# Designing a minibinder against a *Uliginosibacterium* transporter

The target is a transporter from *Uliginosibacterium* sp.; the chain shown may be one domain of it.

Target sequence: MRKTSLLLLLSAAFSTVSPVARAGRPMSTDDAGTVGHLHYQIEGWREAANNQHSTTLAPAVGLGDFEIGLEFSKTRAPEGLLMRDHALALKWAPASLSLGPVRFAAKAWHARSRESFEGERASNQENGAIAVATWTLAETISAHLNLGLARNREALRTERVANLALSWAAHPRATLFAEVLHQQYAPSTQATGLRFWAVPDQFALDLTASREAGVKGSRSIGLGFGWYGDF

Starting binder: SEEKEKKKKELEEELEWLKEQFKKGRKEYEAEARRLIAMKASGSSGLSAEEIARMVADLNNQFKLFKIEVFNEIAETRALL

Everything below, structures and outcomes alike, comes from computational prediction focused on the binding interface, not from measurement.

## 1. Leucine 15, tyrosine 29 and isoleucine 68

The first mutant carries three swaps in the starting design, which serves as the first reference: leucine 15 to tyrosine, tyrosine 29 to leucine and isoleucine 68 to tyrosine. Together they are predicted to be very harmful, and the reference stays. In the reference, binder Leu15 (helix 1) lies against target Glu79, binder Ile68 (helix 2) rests on target Asn50, and binder Tyr29 only grazes target Ala13. The mutant has no reliable predicted placement, so its new contacts cannot be read. Bulkier tyrosines may crowd positions 15 and 68, but the trio cannot be untangled.

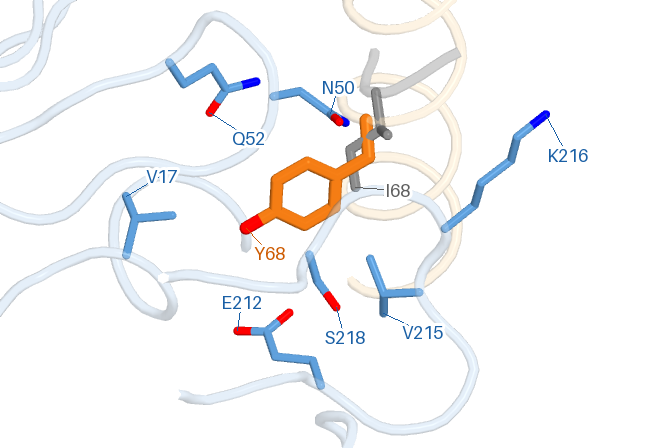
Close-up of isoleucine 68 to tyrosine, with the old side chain gray, the new one orange and target residues, including Asn50, Glu212 and Val215, blue. Throughout, dashed lines are the polar contacts of just the one model drawn; a bond that most other predictions lack is treated as absent in the text.

## 2. Phenylalanine 22, phenylalanine 71 and arginine 78

Here phenylalanine 22 becomes methionine, phenylalanine 71 becomes tyrosine and arginine 78 becomes glutamate. The mutant underperforms the reference in silico by a wide margin and is dropped. Before the swaps, binder Phe22 covers target Phe117, binder Phe71 sits among target Pro78, Leu81 and Phe117, and binder Arg78 forms a salt bridge with target Glu79. Again the model gives no trustworthy pose. One likely contributor is the reversed charge at 78, which would set glutamate against glutamate, though no swap is tested alone.

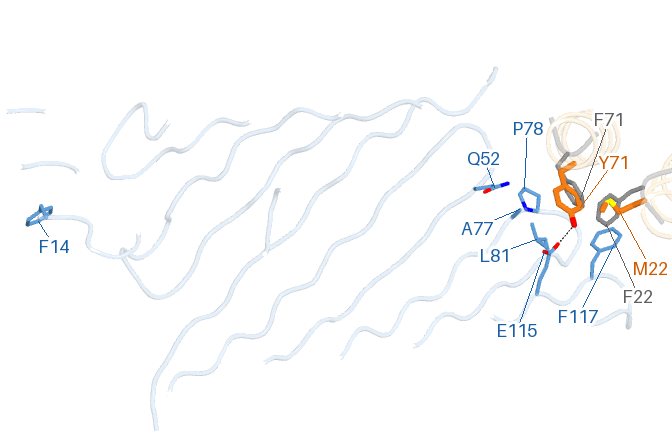
Close-up of phenylalanine 71 to tyrosine and phenylalanine 22 to methionine, with target Pro78, Leu81, Glu115 and Phe117 among the residues drawn.

## 3. Isoleucine 74

A single swap, isoleucine 74 to methionine in helix 2, is predicted to be helpful, and this mutant becomes the reference. Both side chains are greasy and both lie against target Glu79, so the direct contact hardly changes. The differences lie around it: the pose shifts, binder Phe63 reaches target Leu6, binder Ala75 meets target Pro78, and binder Lys40 is no longer close to the like-charged target Arg151. The gain may therefore come from the better overall fit that the differently shaped methionine allows.

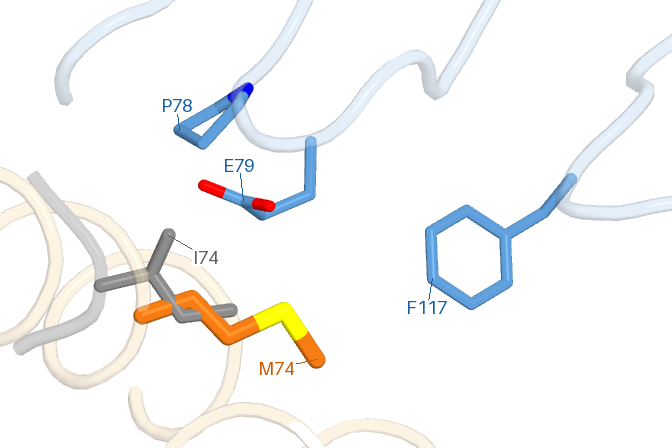
Close-up of isoleucine 74 to methionine beside target Pro78, Glu79 and Phe117.

## 4. Lysine 67

Lysine 67 to arginine, also in helix 2, brings a predicted loss, so the reference is unchanged. The contacts do not explain why. Arg67 keeps the salt bridge that Lys67 makes with target Glu115 and adds packing against target Phe14. Elsewhere, binder Ala53 gains target Tyr185, and binder Glu20 moves away from the like-charged target Glu118. On paper all of this looks favorable; the lesson is only that equal charge does not make the two residues interchangeable here.

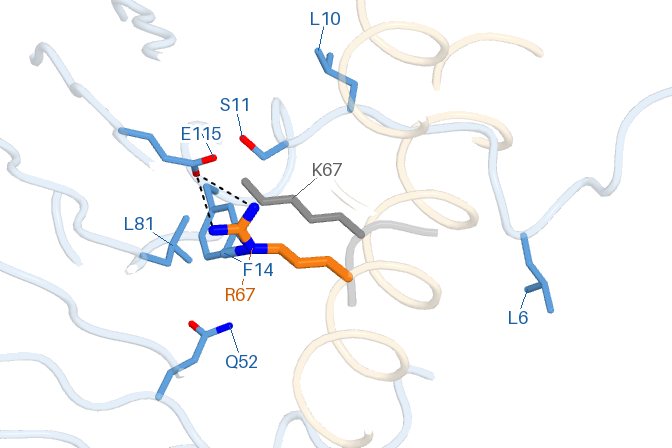
Close-up of lysine 67 to arginine, with target Phe14, Leu81 and Glu115 among the residues drawn.

## 5. Asparagine 60

Asparagine 60 to glutamate outperforms the reference in silico and is carried forward. In the old pose, binder Asn60 (helix 2) lies against target Met1 and Arg2. Glu60 instead forms a salt bridge with target Arg157, and the shifted pose brings binder Ile37 to target Ala155, binder Ala53 to target Tyr185, and a hydrogen bond between binder Glu50 and target Tyr185. A negative side chain probably suits this spot because it answers the positive charge of Arg157.

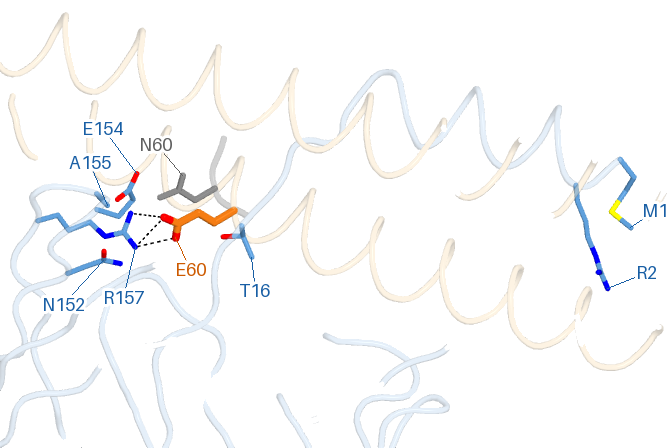
Close-up of asparagine 60 to glutamate, with target Met1, Arg2, Ala155 and Arg157 among the residues drawn.

## 6. Glutamate 60

The same position is swapped again, glutamate 60 to threonine. This is predicted to be harmful, and Glu60 stays in the reference. Thr60 has only slight contact with target Arg157, and the salt bridge is gone. So are the three contacts that arrived with Glu60: binder Ile37 with Ala155, and binder Glu50 and Ala53 with Tyr185. Threonine is shorter and uncharged, which plausibly explains the loss and supports the charge-pairing reading.

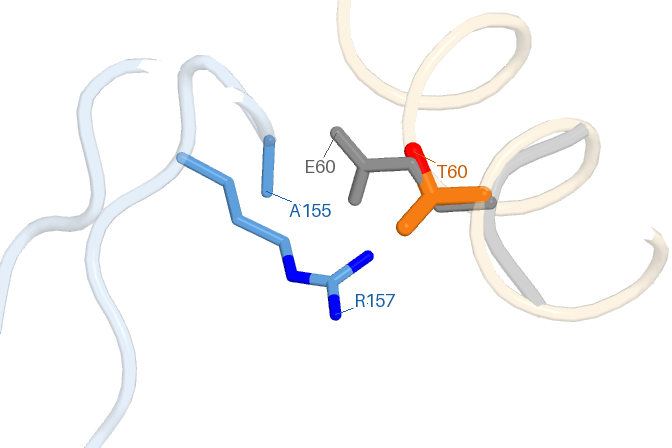
Close-up of glutamate 60 to threonine, the old binder laid onto the new pose, with target Ala155 and Arg157.

## 7. Lysine 64

Lysine 64 to arginine is predicted to be harmless: the mutant performs about as well as the reference, which is kept. Either side chain makes a salt bridge with target Glu212 and packs against target Val215. The pose moves a little, bringing binder Ala53 to target Arg157 and taking binder Glu20 away from target Glu118. Since both residues are long and positive, the even result makes sense.

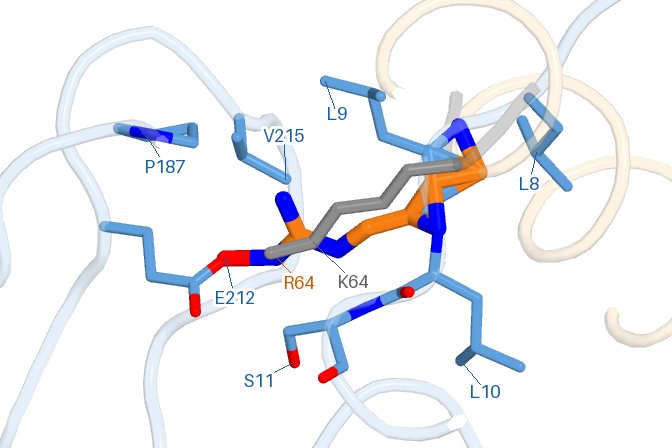
Close-up of lysine 64 to arginine, with target Pro187, Glu212 and Val215 among the residues drawn.

## 8. Phenylalanine 63

Phenylalanine 63 to valine makes no real predicted difference, and the reference stands. Phe63 (helix 2) has no lasting target contact in this reference, while the smaller Val63 rests on target Ser11. Binder Ala53 also touches target Arg157, binder Asn61 hydrogen-bonds to the backbone of target Tyr185, and binder Asn72 hydrogen-bonds to target Asn50. With little resting on Phe63 to begin with, trimming it probably costs little.

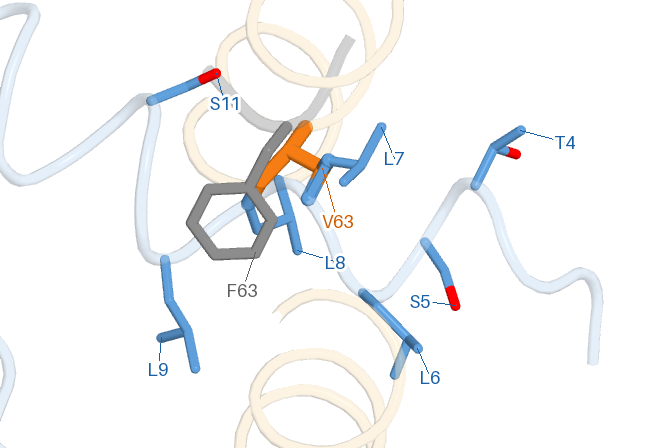
Close-up of phenylalanine 63 to valine, with target Leu6, Leu9 and Ser11 among the residues drawn.

## 9. Leucine 15, arginine 26 and arginine 78

This mutant combines leucine 15 to methionine, arginine 26 to lysine and arginine 78 to leucine. It suffers a large predicted loss, leaving the reference as it was. At stake are Leu15's contact with target Glu79, Arg26's salt bridges with target Glu115 and Glu120, and Arg78's salt bridge with Glu79. No dependable pose emerges. Leucine at 78 cannot pair with an acid, which may contribute, but the trio hides each swap's share.

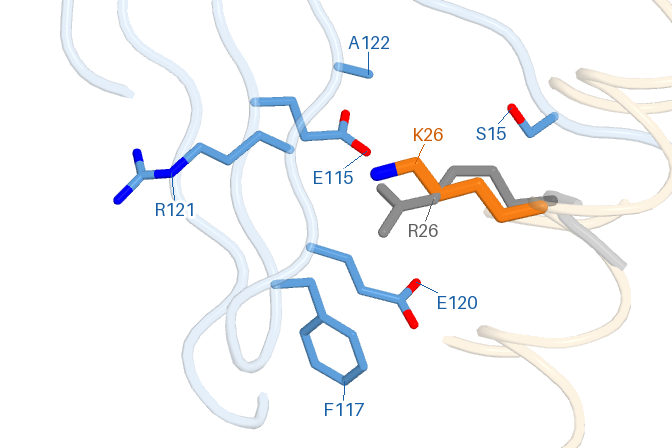
Close-up of arginine 26 to lysine, the variant laid onto the earlier design's pose, with target Glu115, Phe117 and Glu120 among the residues drawn.

## 10. Lysine 40, lysine 64 and glutamate 76

Lysine 40 to glutamate, lysine 64 to glutamate and glutamate 76 to asparagine are made together. The predicted outcome is level with the reference, which is retained. That is surprising: Lys40's hydrogen bond to the backbone of target Leu156 disappears, as does Lys64's salt bridge with target Glu212, and binder Ile37 leaves Leu156. Position 76 touches nothing lasting before or after. New contacts from binder Ala53 to Arg157, Asn61 to the Tyr185 backbone and Asn72 to Asn50 may compensate.

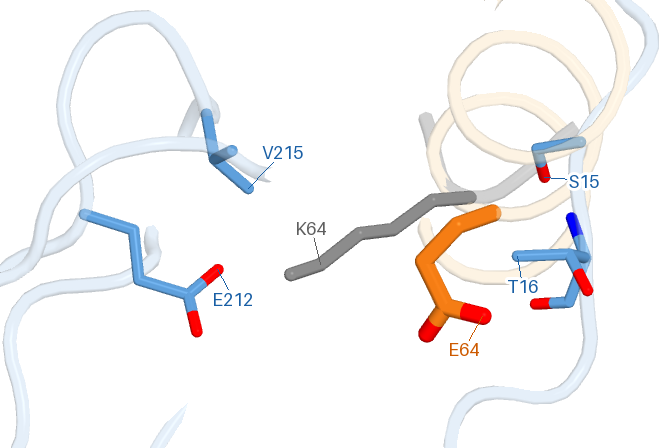
Close-up of lysine 64 to glutamate beside target Ser15, Thr16, Glu212 and Val215.

## 11. Phenylalanine 71

Phenylalanine 71 to serine, tested alone, underperforms in silico and is not kept. Phe71 fills a greasy spot formed by target Pro78, Leu81 and Phe117. Ser71 still touches Leu81 and Phe117 and hydrogen-bonds to the backbone of Pro78, but the binder adopts a different pose. A small polar side chain likely cannot replace the aromatic bulk, even with a new hydrogen bond.

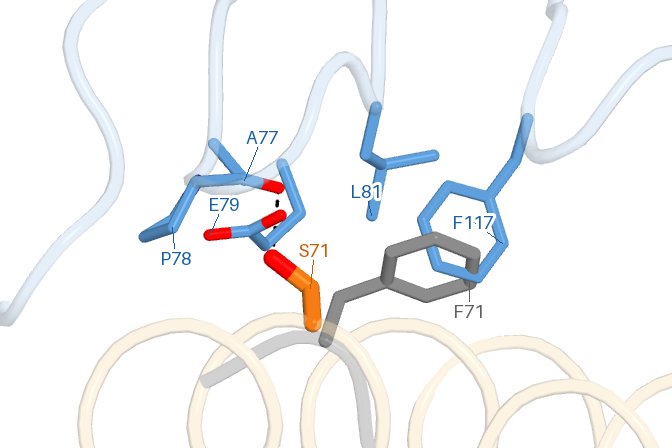
Close-up of phenylalanine 71 to serine, the old binder laid onto the new pose, with target Pro78, Leu81 and Phe117 among the residues drawn.

## 12. Lysine 19, glutamate 28 and lysine 64

Lysine 19 to leucine, glutamate 28 to methionine and lysine 64 to arginine together are predicted to be severely harmful; the reference does not change. Lys19 (helix 1) bridges target Glu79 and Glu118 and packs on Phe117, whereas Leu19 keeps only Glu79. Met28 gains target Leu10. Arg64 retains its salt bridge with Glu212, and its backbone now hydrogen-bonds with that of target Ala13 and Phe14. Losing a positive charge among acids is a plausible cause, since lysine 64 to arginine is harmless alone, but Met28's share remains unknown.

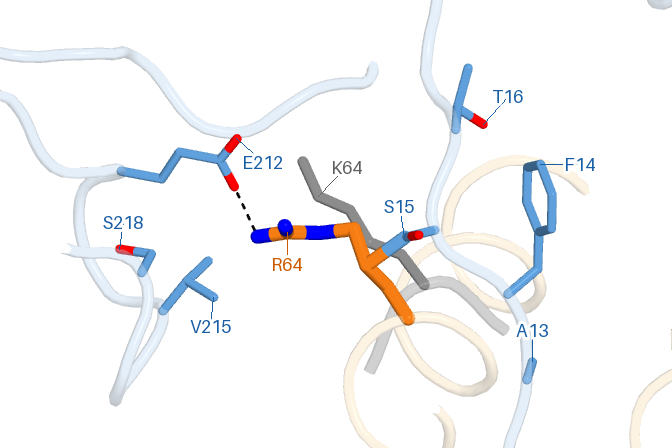
Close-up of lysine 64 to arginine, with target Ala13, Phe14, Glu212 and Val215 among the residues drawn.

## 13. Tyrosine 29, glutamate 60 and asparagine 72

Tyrosine 29 to phenylalanine, glutamate 60 to valine and asparagine 72 to glutamate give another large predicted loss, and the reference remains. Tyr29 has no lasting target contact, Glu60 pairs with target Arg157, and Asn72 hydrogen-bonds to target Asn51. The mutant's pose is too uncertain to interpret. Valine removes the charge that faces Arg157, which fits the loss seen with threonine, yet the other two swaps may matter too.

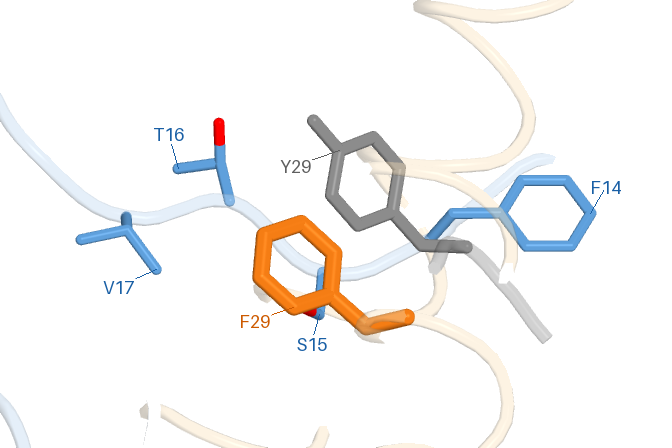
Close-up of tyrosine 29 to phenylalanine, the variant laid onto the earlier design's pose, with target Phe14, Ser15, Thr16 and Val17.

## 14. Valine 56, asparagine 61 and lysine 64

Valine 56 to histidine, asparagine 61 to phenylalanine and lysine 64 to arginine, all in helix 2, bring a predicted gain as a set. This mutant becomes the reference. Val56 and Asn61 had only marginal contacts; His56 now rests on target Ala155, and Phe61 packs against target Pro187 and Val215. Arg64 keeps Glu212 but gives up Val215, and binder Ile37 and Leu65 lose their contacts. The greasy surface offered by Phe61 may help, though the gain cannot be divided between positions 56 and 61.

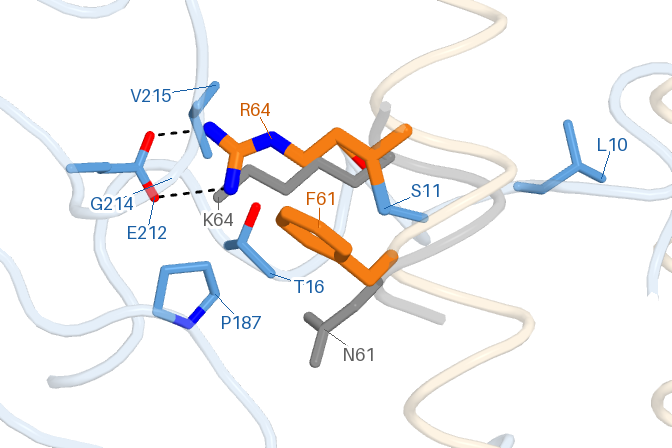
Close-up of lysine 64 to arginine and asparagine 61 to phenylalanine, with target Pro187, Glu212 and Val215 among the residues drawn.

## 15. Phenylalanine 63, alanine 75 and arginine 78

Phenylalanine 63 to glycine, alanine 75 to serine and arginine 78 to proline prove very harmful in the prediction, so the reference holds. Phe63 now touches target Ser11, Ala75 sits against target Asn51 and Pro78, and Arg78 pairs with target Glu79. The mutant yields no credible pose. Proline disfavors helices and carries no charge, a likely problem at 78, but the combination does not isolate it.

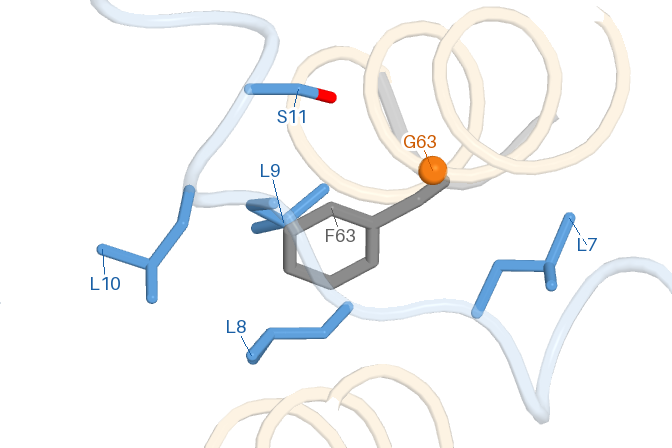
Close-up of phenylalanine 63 to glycine beside target Leu7, Leu8, Leu9, Leu10 and Ser11.

## 16. Lysine 40, histidine 56 and phenylalanine 61

The last mutant joins lysine 40 to glycine, histidine 56 to arginine and phenylalanine 61 to lysine. It shows a predicted loss, and the reference is kept. Gly40 lacks the hydrogen bond to the Leu156 backbone. Arg56 hydrogen-bonds to the backbone of target Ala155 but sits near the like-charged Arg157. Lys61 gives up Pro187 and Val215 for a faint touch on Gly214. Added positive charge near Arg157 and lost greasy contact both fit the result, without showing which dominates.

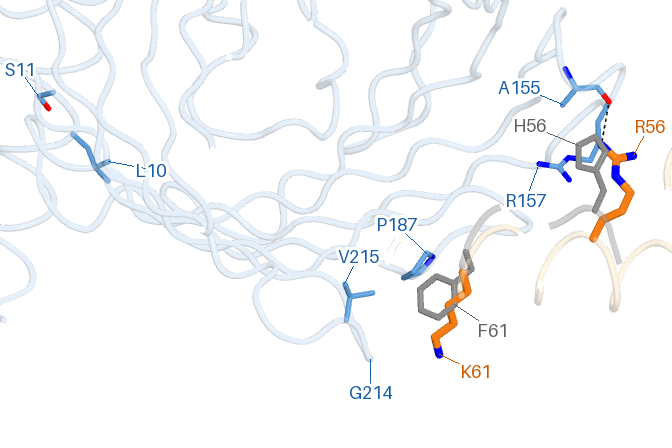
Close-up of phenylalanine 61 to lysine and histidine 56 to arginine, with target Ala155, Arg157, Pro187 and Val215 among the residues drawn.

## The final design

The best design is the mutant from section 14, a large predicted gain over the start. It carries histidine 56, glutamate 60, phenylalanine 61, arginine 64 and methionine 74.

Final binder: SEEKEKKKKELEEELEWLKEQFKKGRKEYEAEARRLIAMKASGSSGLSAEEIARMHADLEFQFRLFKIEVFNEMAETRALL

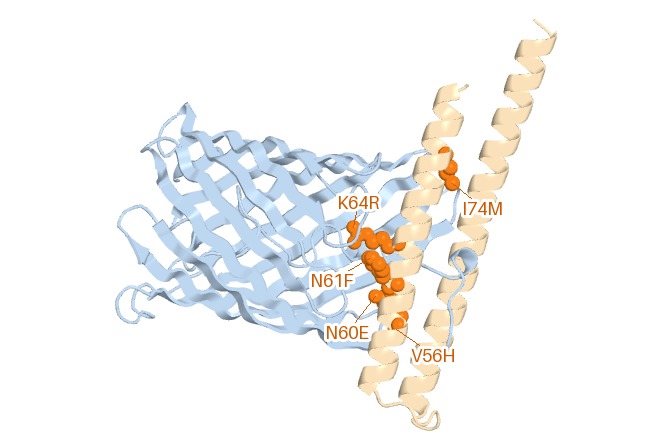
The whole final complex, target pale blue and binder pale orange, with the side chains that differ from the start as orange spheres.

## What this target wants from a binder

The predictions favor positive side chains facing the target's acidic patch of Glu79, Glu115, Glu118 and Glu120. Binder Lys19, Lys23, Arg26, Lys67 and Arg78 serve it. Lysine is preferred over arginine at 67; every set that replaces Arg78 fails badly, though never with that swap alone.

Near target Arg157 the need reverses. Glutamate at 60 has the clearest support, outperforming both asparagine and threonine in single swaps, and extra positive charge nearby is best avoided.

Greasy bulk belongs at 71, against Pro78, Leu81 and Phe117, where serine alone is worse. Phe22 covers Phe117 as well, but is tested only within a set. Methionine is favored over isoleucine at 74. Phenylalanine at 61, against Pro187 and Val215, and histidine at 56 look promising, but they arrive together.

Other positions are more forgiving. Position 64 accepts lysine or arginine, and even glutamate within one neutral set, so the bond to Glu212 may not be essential. Position 63 tolerates valine. Lys40's evidence is mixed: its hydrogen bond is lost in one neutral set and one harmful one. Leu15 is best left alone until it is tested singly.